User: Which surface does this 78-residue minibinder cover on its target, a bacterial RelE/StbE family mRNA interferase toxin?

Target: MKKTIRIIPHKNFTKQLSKQSPKVRTKAQERLHIFMQDPFNRTLNNHALTGKWDGHRSINISGDIRAIYKHSDNNIAIFIAIGSHSSLYR

Starting binder: MLKPIVIKKASPKVQKLFLELRDLQDKFALSSFDLFDLIKQYEKIVKAAIKELGIDENLVMPQQGDDGNVYYYLEPPQ

The two are predicted to dock like this:
């Protein structure tokens, strides 16, 4: 691919990210870097969501921590949320 | 998927901030650039947009249009 995917952090994503441990924040940076190069890299486990998050996708960050995004026009991914599986599905 | 509704063309100040964000995104994609620098730049854009439009930041999504200019788009509520 000649184009990389650009990311836009939603306010909710940035708030939730700031509450994560330094280890999780570092992993999020690493995973988003991978995502921008290849959003379907095997380590990301990128998959579509249903139910509450219908129309959104998930990538793995660290342990049970996931980042939720939606794809927008113009090769943009809007990151909406980050957190544990239980916190994202409350 | 719903199409975004164009609200308004962004001011030259906001267009400059957005182009700087694009440059940071490109550098981040190619190197180990700090994610929080991207977040800080996006927050500057949102803060400036709220000041220009006077509306809730959750309803505004600045994007570059096909003509290269930056426009404010209405983001659907969650």

Model: It covers the target strand from Arg6 to Pro9 and neighboring helical residues, including Leu17, Gln29, Leu32, His33 and Met36, mainly using two helices of its own. All structures and binding outcomes here are computed, not measured.

User: Does Asp26Trp + Leu35Ile strengthen the binder's hold on the target?

Model: No, predicted binding gets weaker. In the starting design, binder Asp26 forms a salt bridge with target Arg6, and binder Leu35 rests against target Gln29 and Leu32. The variant cannot be placed reliably, so its contacts are unknown.

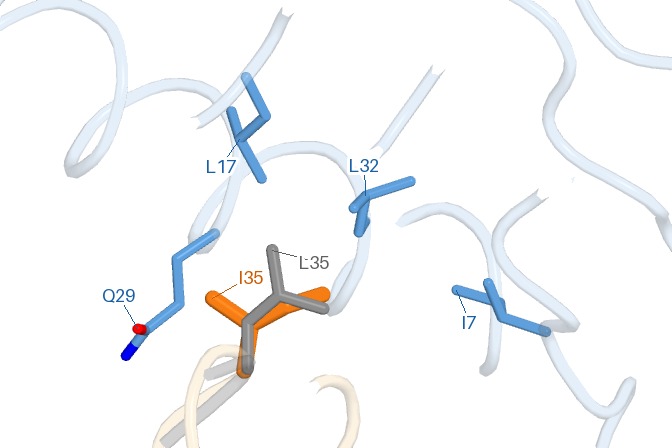
Leu35Ile, with the old side chain gray, the new one orange, and target Ile7, Leu17, Gln29 and Leu32 blue. The close-ups each come from a single predicted structure, whose polar contacts are dashed; the text follows the consensus of the predictions, so the two can differ.

User: If Ala29Glu + Leu35Thr were made, would it lose grip?

Model: Yes, its grip is expected to loosen. No dependable pose emerges, but both substitutions add polarity where the original residues meet hydrophobic ones, target Met36 and Leu32, which may be the cost.

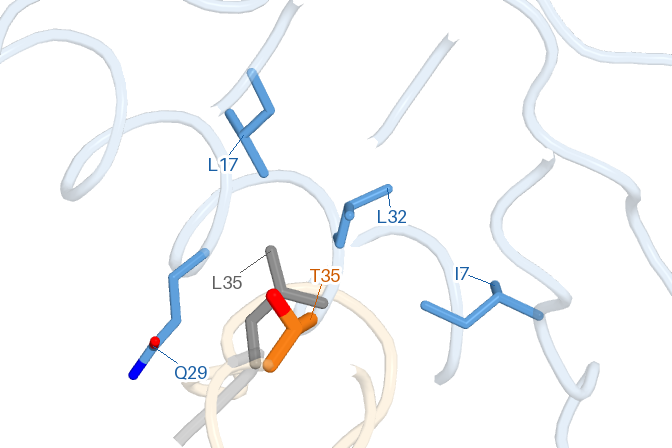
Leu35Thr laid onto the earlier pose, with target Gln29 and Leu32.

User: Tell me whether Met61Phe + Gln63Leu gains or loses affinity.

Model: It gains predicted affinity and becomes the parent, the design that further substitutions build on. Binder position 61 moves from target Ile78 to His10. Binder Gln63 only grazes the target, whereas Leu63 packs against target Ile8 and Ile78. Leucine plausibly suits those hydrophobic strand residues, though either substitution could be responsible.

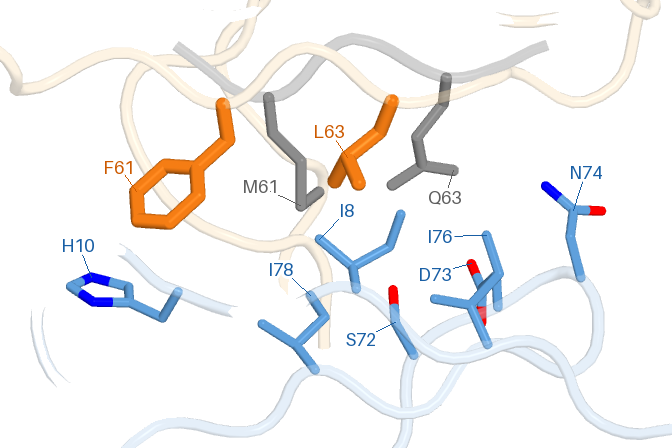
Met61Phe + Gln63Leu, with target Ile8, His10 and Ile78.

User: Is Gln25Tyr + Leu35Tyr an improvement over the parent?

Model: No, it is a large predicted step backward, with no trustworthy pose. The parent's Gln25 hydrogen bonds to the backbone of target Ile7, and its Leu35 lies against a target helix. Two bulky rings may not fit there.

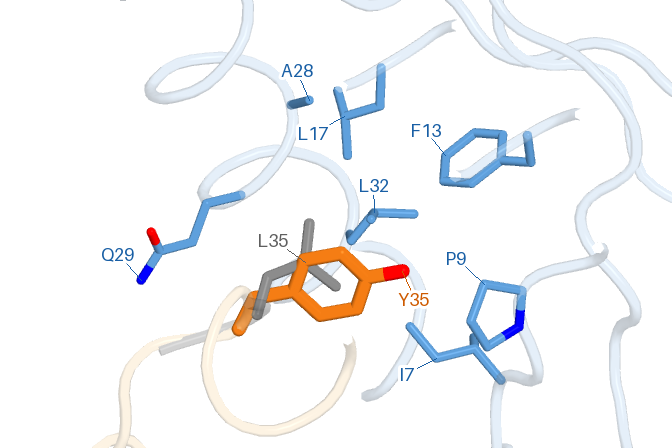
Leu35Tyr, with target Leu17, Gln29 and Leu32.

User: What would you expect Asp34Ser + Ile39Tyr + Pro77His to do to binding, if anything?

Model: Probably weaken it. Binder Asp34 and Pro77 hardly reach the target, while Ile39 sits against target Pro9 and Thr14. Crowding by tyrosine is a reasonable suspicion, but the variant's placement is too uncertain to confirm it.

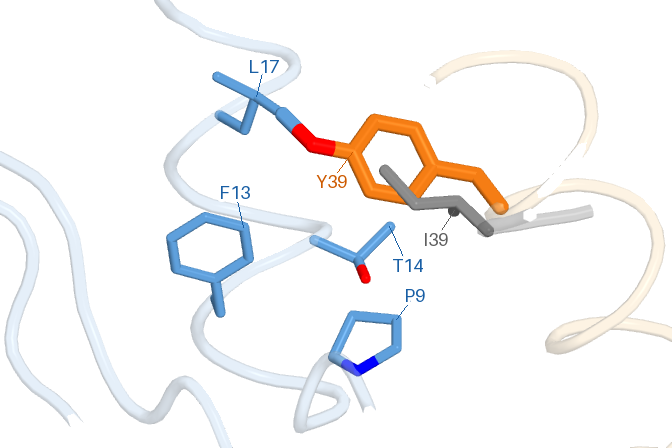
Ile39Tyr, with target Pro9, Phe13, Thr14 and Leu17.

User: Does Leu21Phe + Arg22Asp strengthen the binder's hold?

Model: Yes, it greatly strengthens predicted binding, and both substitutions carry forward. Binder Arg22 puts a positive charge beside target Arg6, whereas Asp22 makes a salt bridge with it. Binder Phe21 packs against target Ile8, which leucine only brushes, and binder Gln25 and Leu35 also gain packing. Charge matching and fuller coverage may both contribute.

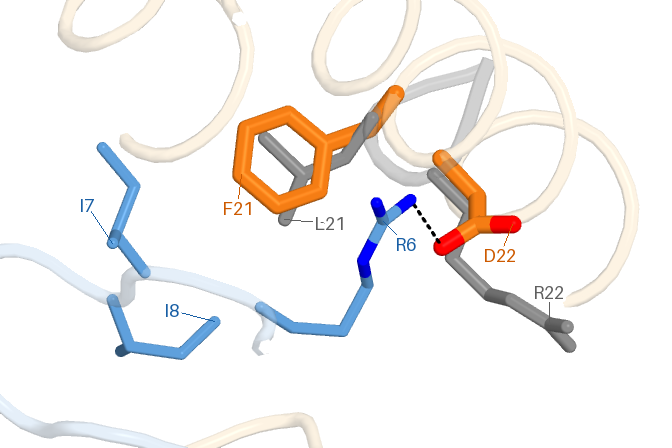
Leu21Phe + Arg22Asp, with target Arg6, Ile7 and Ile8.

User: Would Gln25Ser + Asp66Lys lose grip on the target?

Model: Yes, its modelled grip loosens sharply. The shorter Ser25 still meets target Arg6 but loses target Ile7 and Met36, including the hydrogen bond to Ile7. Binder position 66 trades a hydrogen bond with target Asn74 for a salt bridge with Asp73. This design cannot separate the two effects.

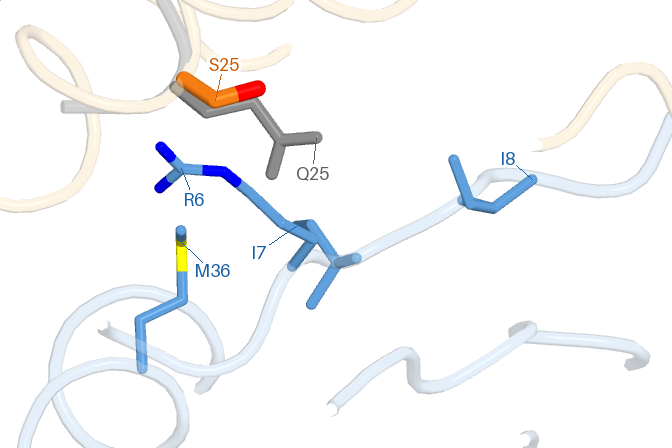
Gln25Ser, with target Arg6, Ile7 and Met36.

User: Tell me whether Pro4Leu + Val6Lys + Ile55Val gains or loses affinity.

Model: It gains computed affinity and is the new parent. None of these positions has a steady contact beforehand, and afterward only Leu4 skims target Ile78. The benefit may be indirect: binder Met1 now meets target His56, and binder Leu2 meets target Lys70 and Ile78, while binder Pro76 and Pro77 lose contacts.

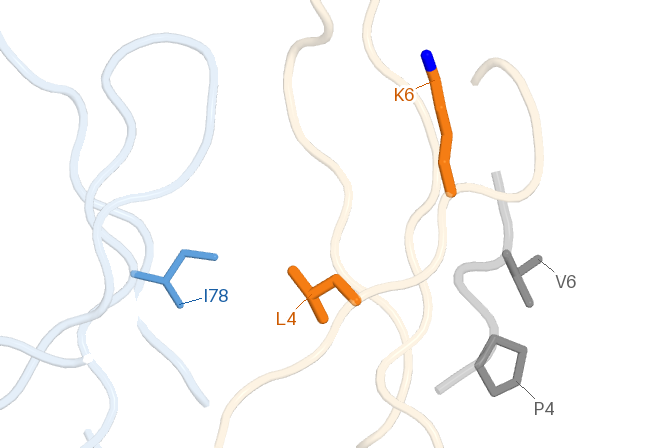
Pro4Leu + Val6Lys, with target Ile78 and the old binder laid onto the new pose.

User: Is Ala29Leu + Leu59Asn an improvement over the parent?

Model: No, it is predicted to be a step backward. Binder Leu29 adds packing with target Thr4 and Gln37 but lacks alanine's backbone hydrogen bond to Gln37. Position 59 goes from no steady contact to grazing target Lys11. Binder Gln25 and Leu35 lose some packing, perhaps reflecting a shifted fit.

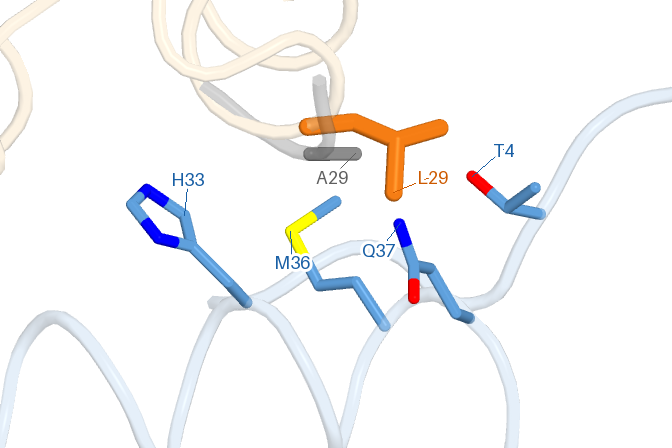
Ala29Leu, with target Thr4, Met36 and Gln37.

User: What would you expect from Asp34Glu + Phe36Glu?

Model: Probably much weaker binding, and no reliable pose is found. Binder Asp34 is peripheral, but Phe36 lies against target Leu17 and Arg25. Replacing that ring with a carboxylate likely sacrifices hydrophobic contact, despite the arginine nearby.

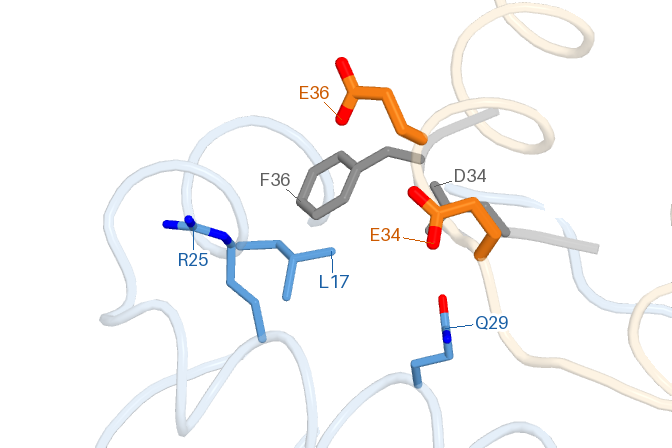
Asp34Glu + Phe36Glu laid onto the earlier pose, with target Leu17, Arg25 and Gln29.

User: Does Asp26Met + Phe28Tyr + Asp34Glu strengthen the hold?

Model: No, predicted binding gets far weaker. Binder Met26 cannot keep the salt bridge to target Arg6. Binder Phe28 nestles among target Ile7, Gln29, Leu32, His33 and Met36, whereas Tyr28 scarcely reaches His33, perhaps because its hydroxyl is hard to bury. Position 34 stays marginal. Either loss could matter.

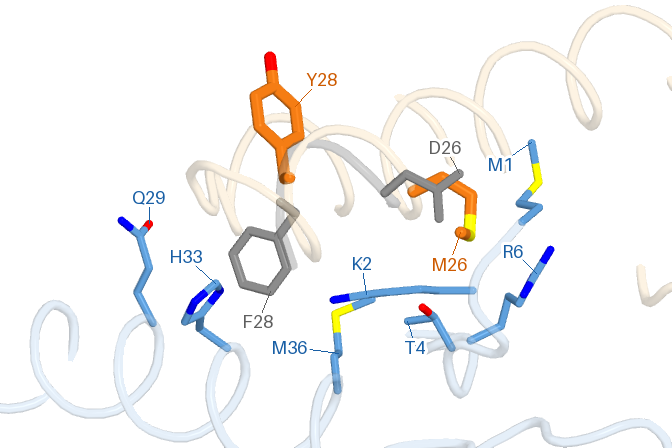
Asp26Met + Phe28Tyr, with target Arg6, His33 and Met36.

User: If Ala29Leu + Phe33Leu + Ile50Lys were made, would it lose grip?

Model: No, its predicted grip stays about the same, so the parent is kept. Binder position 29 exchanges target Met36 and a hydrogen bond to Gln37 for packing against His33 and Gln37. Binder position 33 remains at the fringe, and 50 has no steady contact. Gains and losses may cancel.

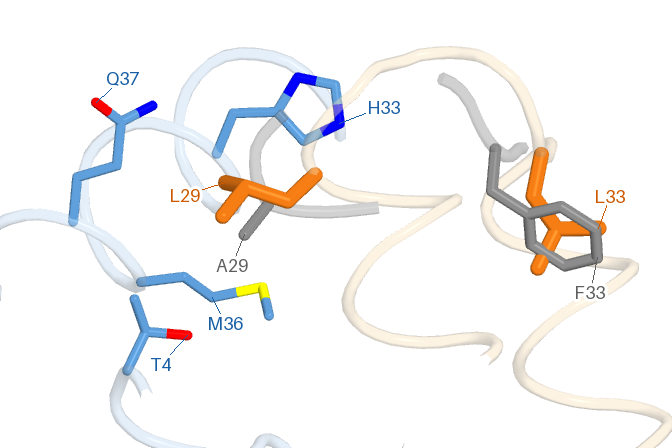
Ala29Leu + Phe33Leu, with target His33, Met36 and Gln37.

User: Tell me whether Gln25Ser + Ser31Gly + Asp56Lys gains or loses affinity.

Model: Neither; computed affinity is roughly unchanged, and the parent stays. Binder Ser25 again loses target Ile7 and Met36, binder Gly31 has less contact with target His33, and binder position 56 remains uninvolved. The contacts do not explain this tolerance, but serine at 25 is evidently acceptable in some combinations.

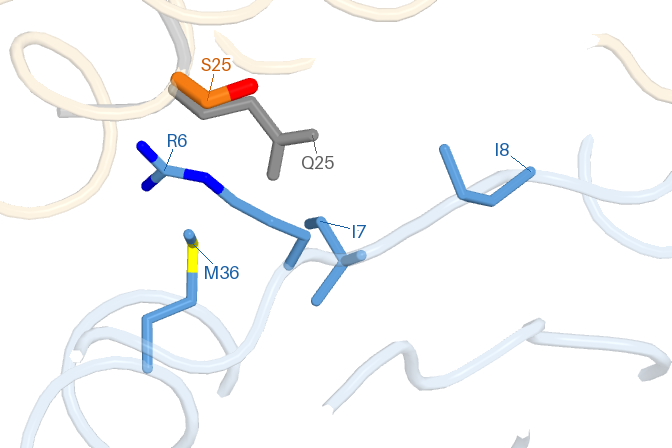
Gln25Ser, with target Arg6, Ile7 and Met36.

User: Is Gln25Ser + Leu63Ile + Asp66Lys an improvement over the parent?

Model: No, it is a modelled step backward. Binder Ser25 sheds the same contacts, Ile63 keeps target Ile8, and Lys66 touches target Asn74 without aspartate's hydrogen bond. Both designs pairing Ser25 with Lys66 suffer, which casts suspicion on the lysine or the combination.

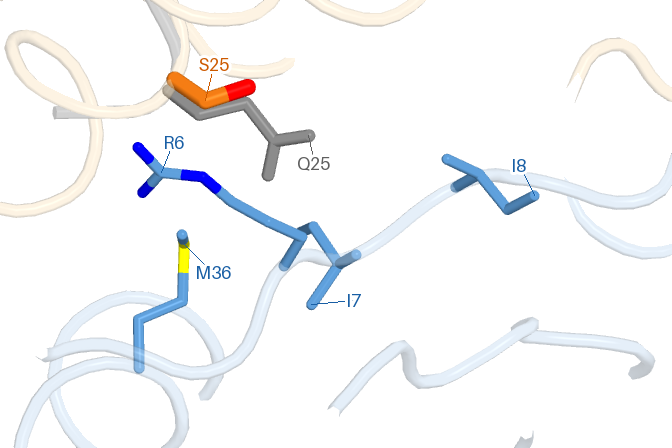
Gln25Ser, with target Arg6, Ile7, Ile8 and Met36.

User: What would you expect Ile39Leu + Asp66Asn + Glu75Trp to do?

Model: Probably weaken binding. Binder Leu39 keeps target Pro9 and Thr14 and adds Phe13, while Asn66 preserves the hydrogen bond to target Asn74. Binder position 75 gives up a hydrogen bond to target His10 to cover Lys70, Ile78 and Ile80. Binder Met1 and Leu2 lose contacts, suggesting that tryptophan competes for their patch.

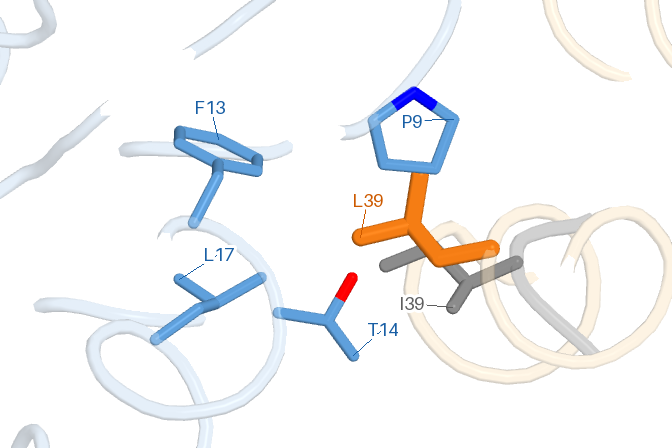
Ile39Leu, with target Pro9, Phe13 and Thr14.

User: Does Leu2Val + Phe61Asn strengthen the hold?

Model: No, predicted binding gets weaker. Binder Leu2 covers target Lys70, Ile78 and Ile80, whereas Val2 offers only a backbone hydrogen bond to Lys70. Binder Asn61 largely loses the ring's contact with target His10. Both smaller side chains probably bury less surface.

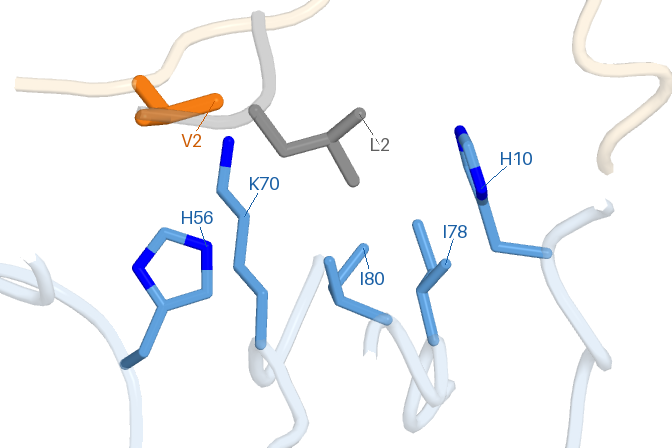
Leu2Val, with target Lys70, Ile78 and Ile80.

User: Which design comes out best overall?

Model: The one carrying Pro4Leu + Val6Lys + Leu21Phe + Arg22Asp + Ile55Val + Met61Phe + Gln63Leu. It is predicted to bind far better than the start, with a confidently modelled interface.

Final binder: MLKLIKIKKASPKVQKLFLEFDDLQDKFALSSFDLFDLIKQYEKIVKAAIKELGVDENLVFPLQGDDGNVYYYLEPPQ

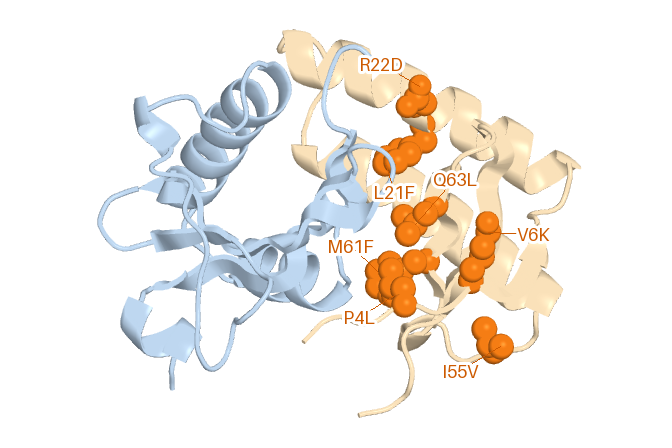
The final complex, with the target pale blue, the binder pale orange, and side chains that differ from the start as orange spheres.

User: What does this target want from a binder?

Model: Substitutions come in groups here, so preferences at single positions are inferences. The predictions favor acidic side chains at binder positions 22 and 26, facing target Arg6, and hydrophobic cover for target Ile8 from binder Phe21, Tyr42 and Leu63. Against the target's helices, they favor keeping the nonpolar Phe28, Leu35, Phe36 and Ile39.

At the edges, they favor binder Leu2 over target Ile78 and Ile80, a ring at 61 beside target His10, and a hydrogen-bonding side chain at 66 for target Asn74. Binder Gln25 reaches the target's backbone, although serine can be tolerated.

They argue against positive charge beside target Arg6, added polarity or bulk in the central hydrophobic contacts, Ser25 paired with Lys66, and large side chains that displace contacts the binder already makes.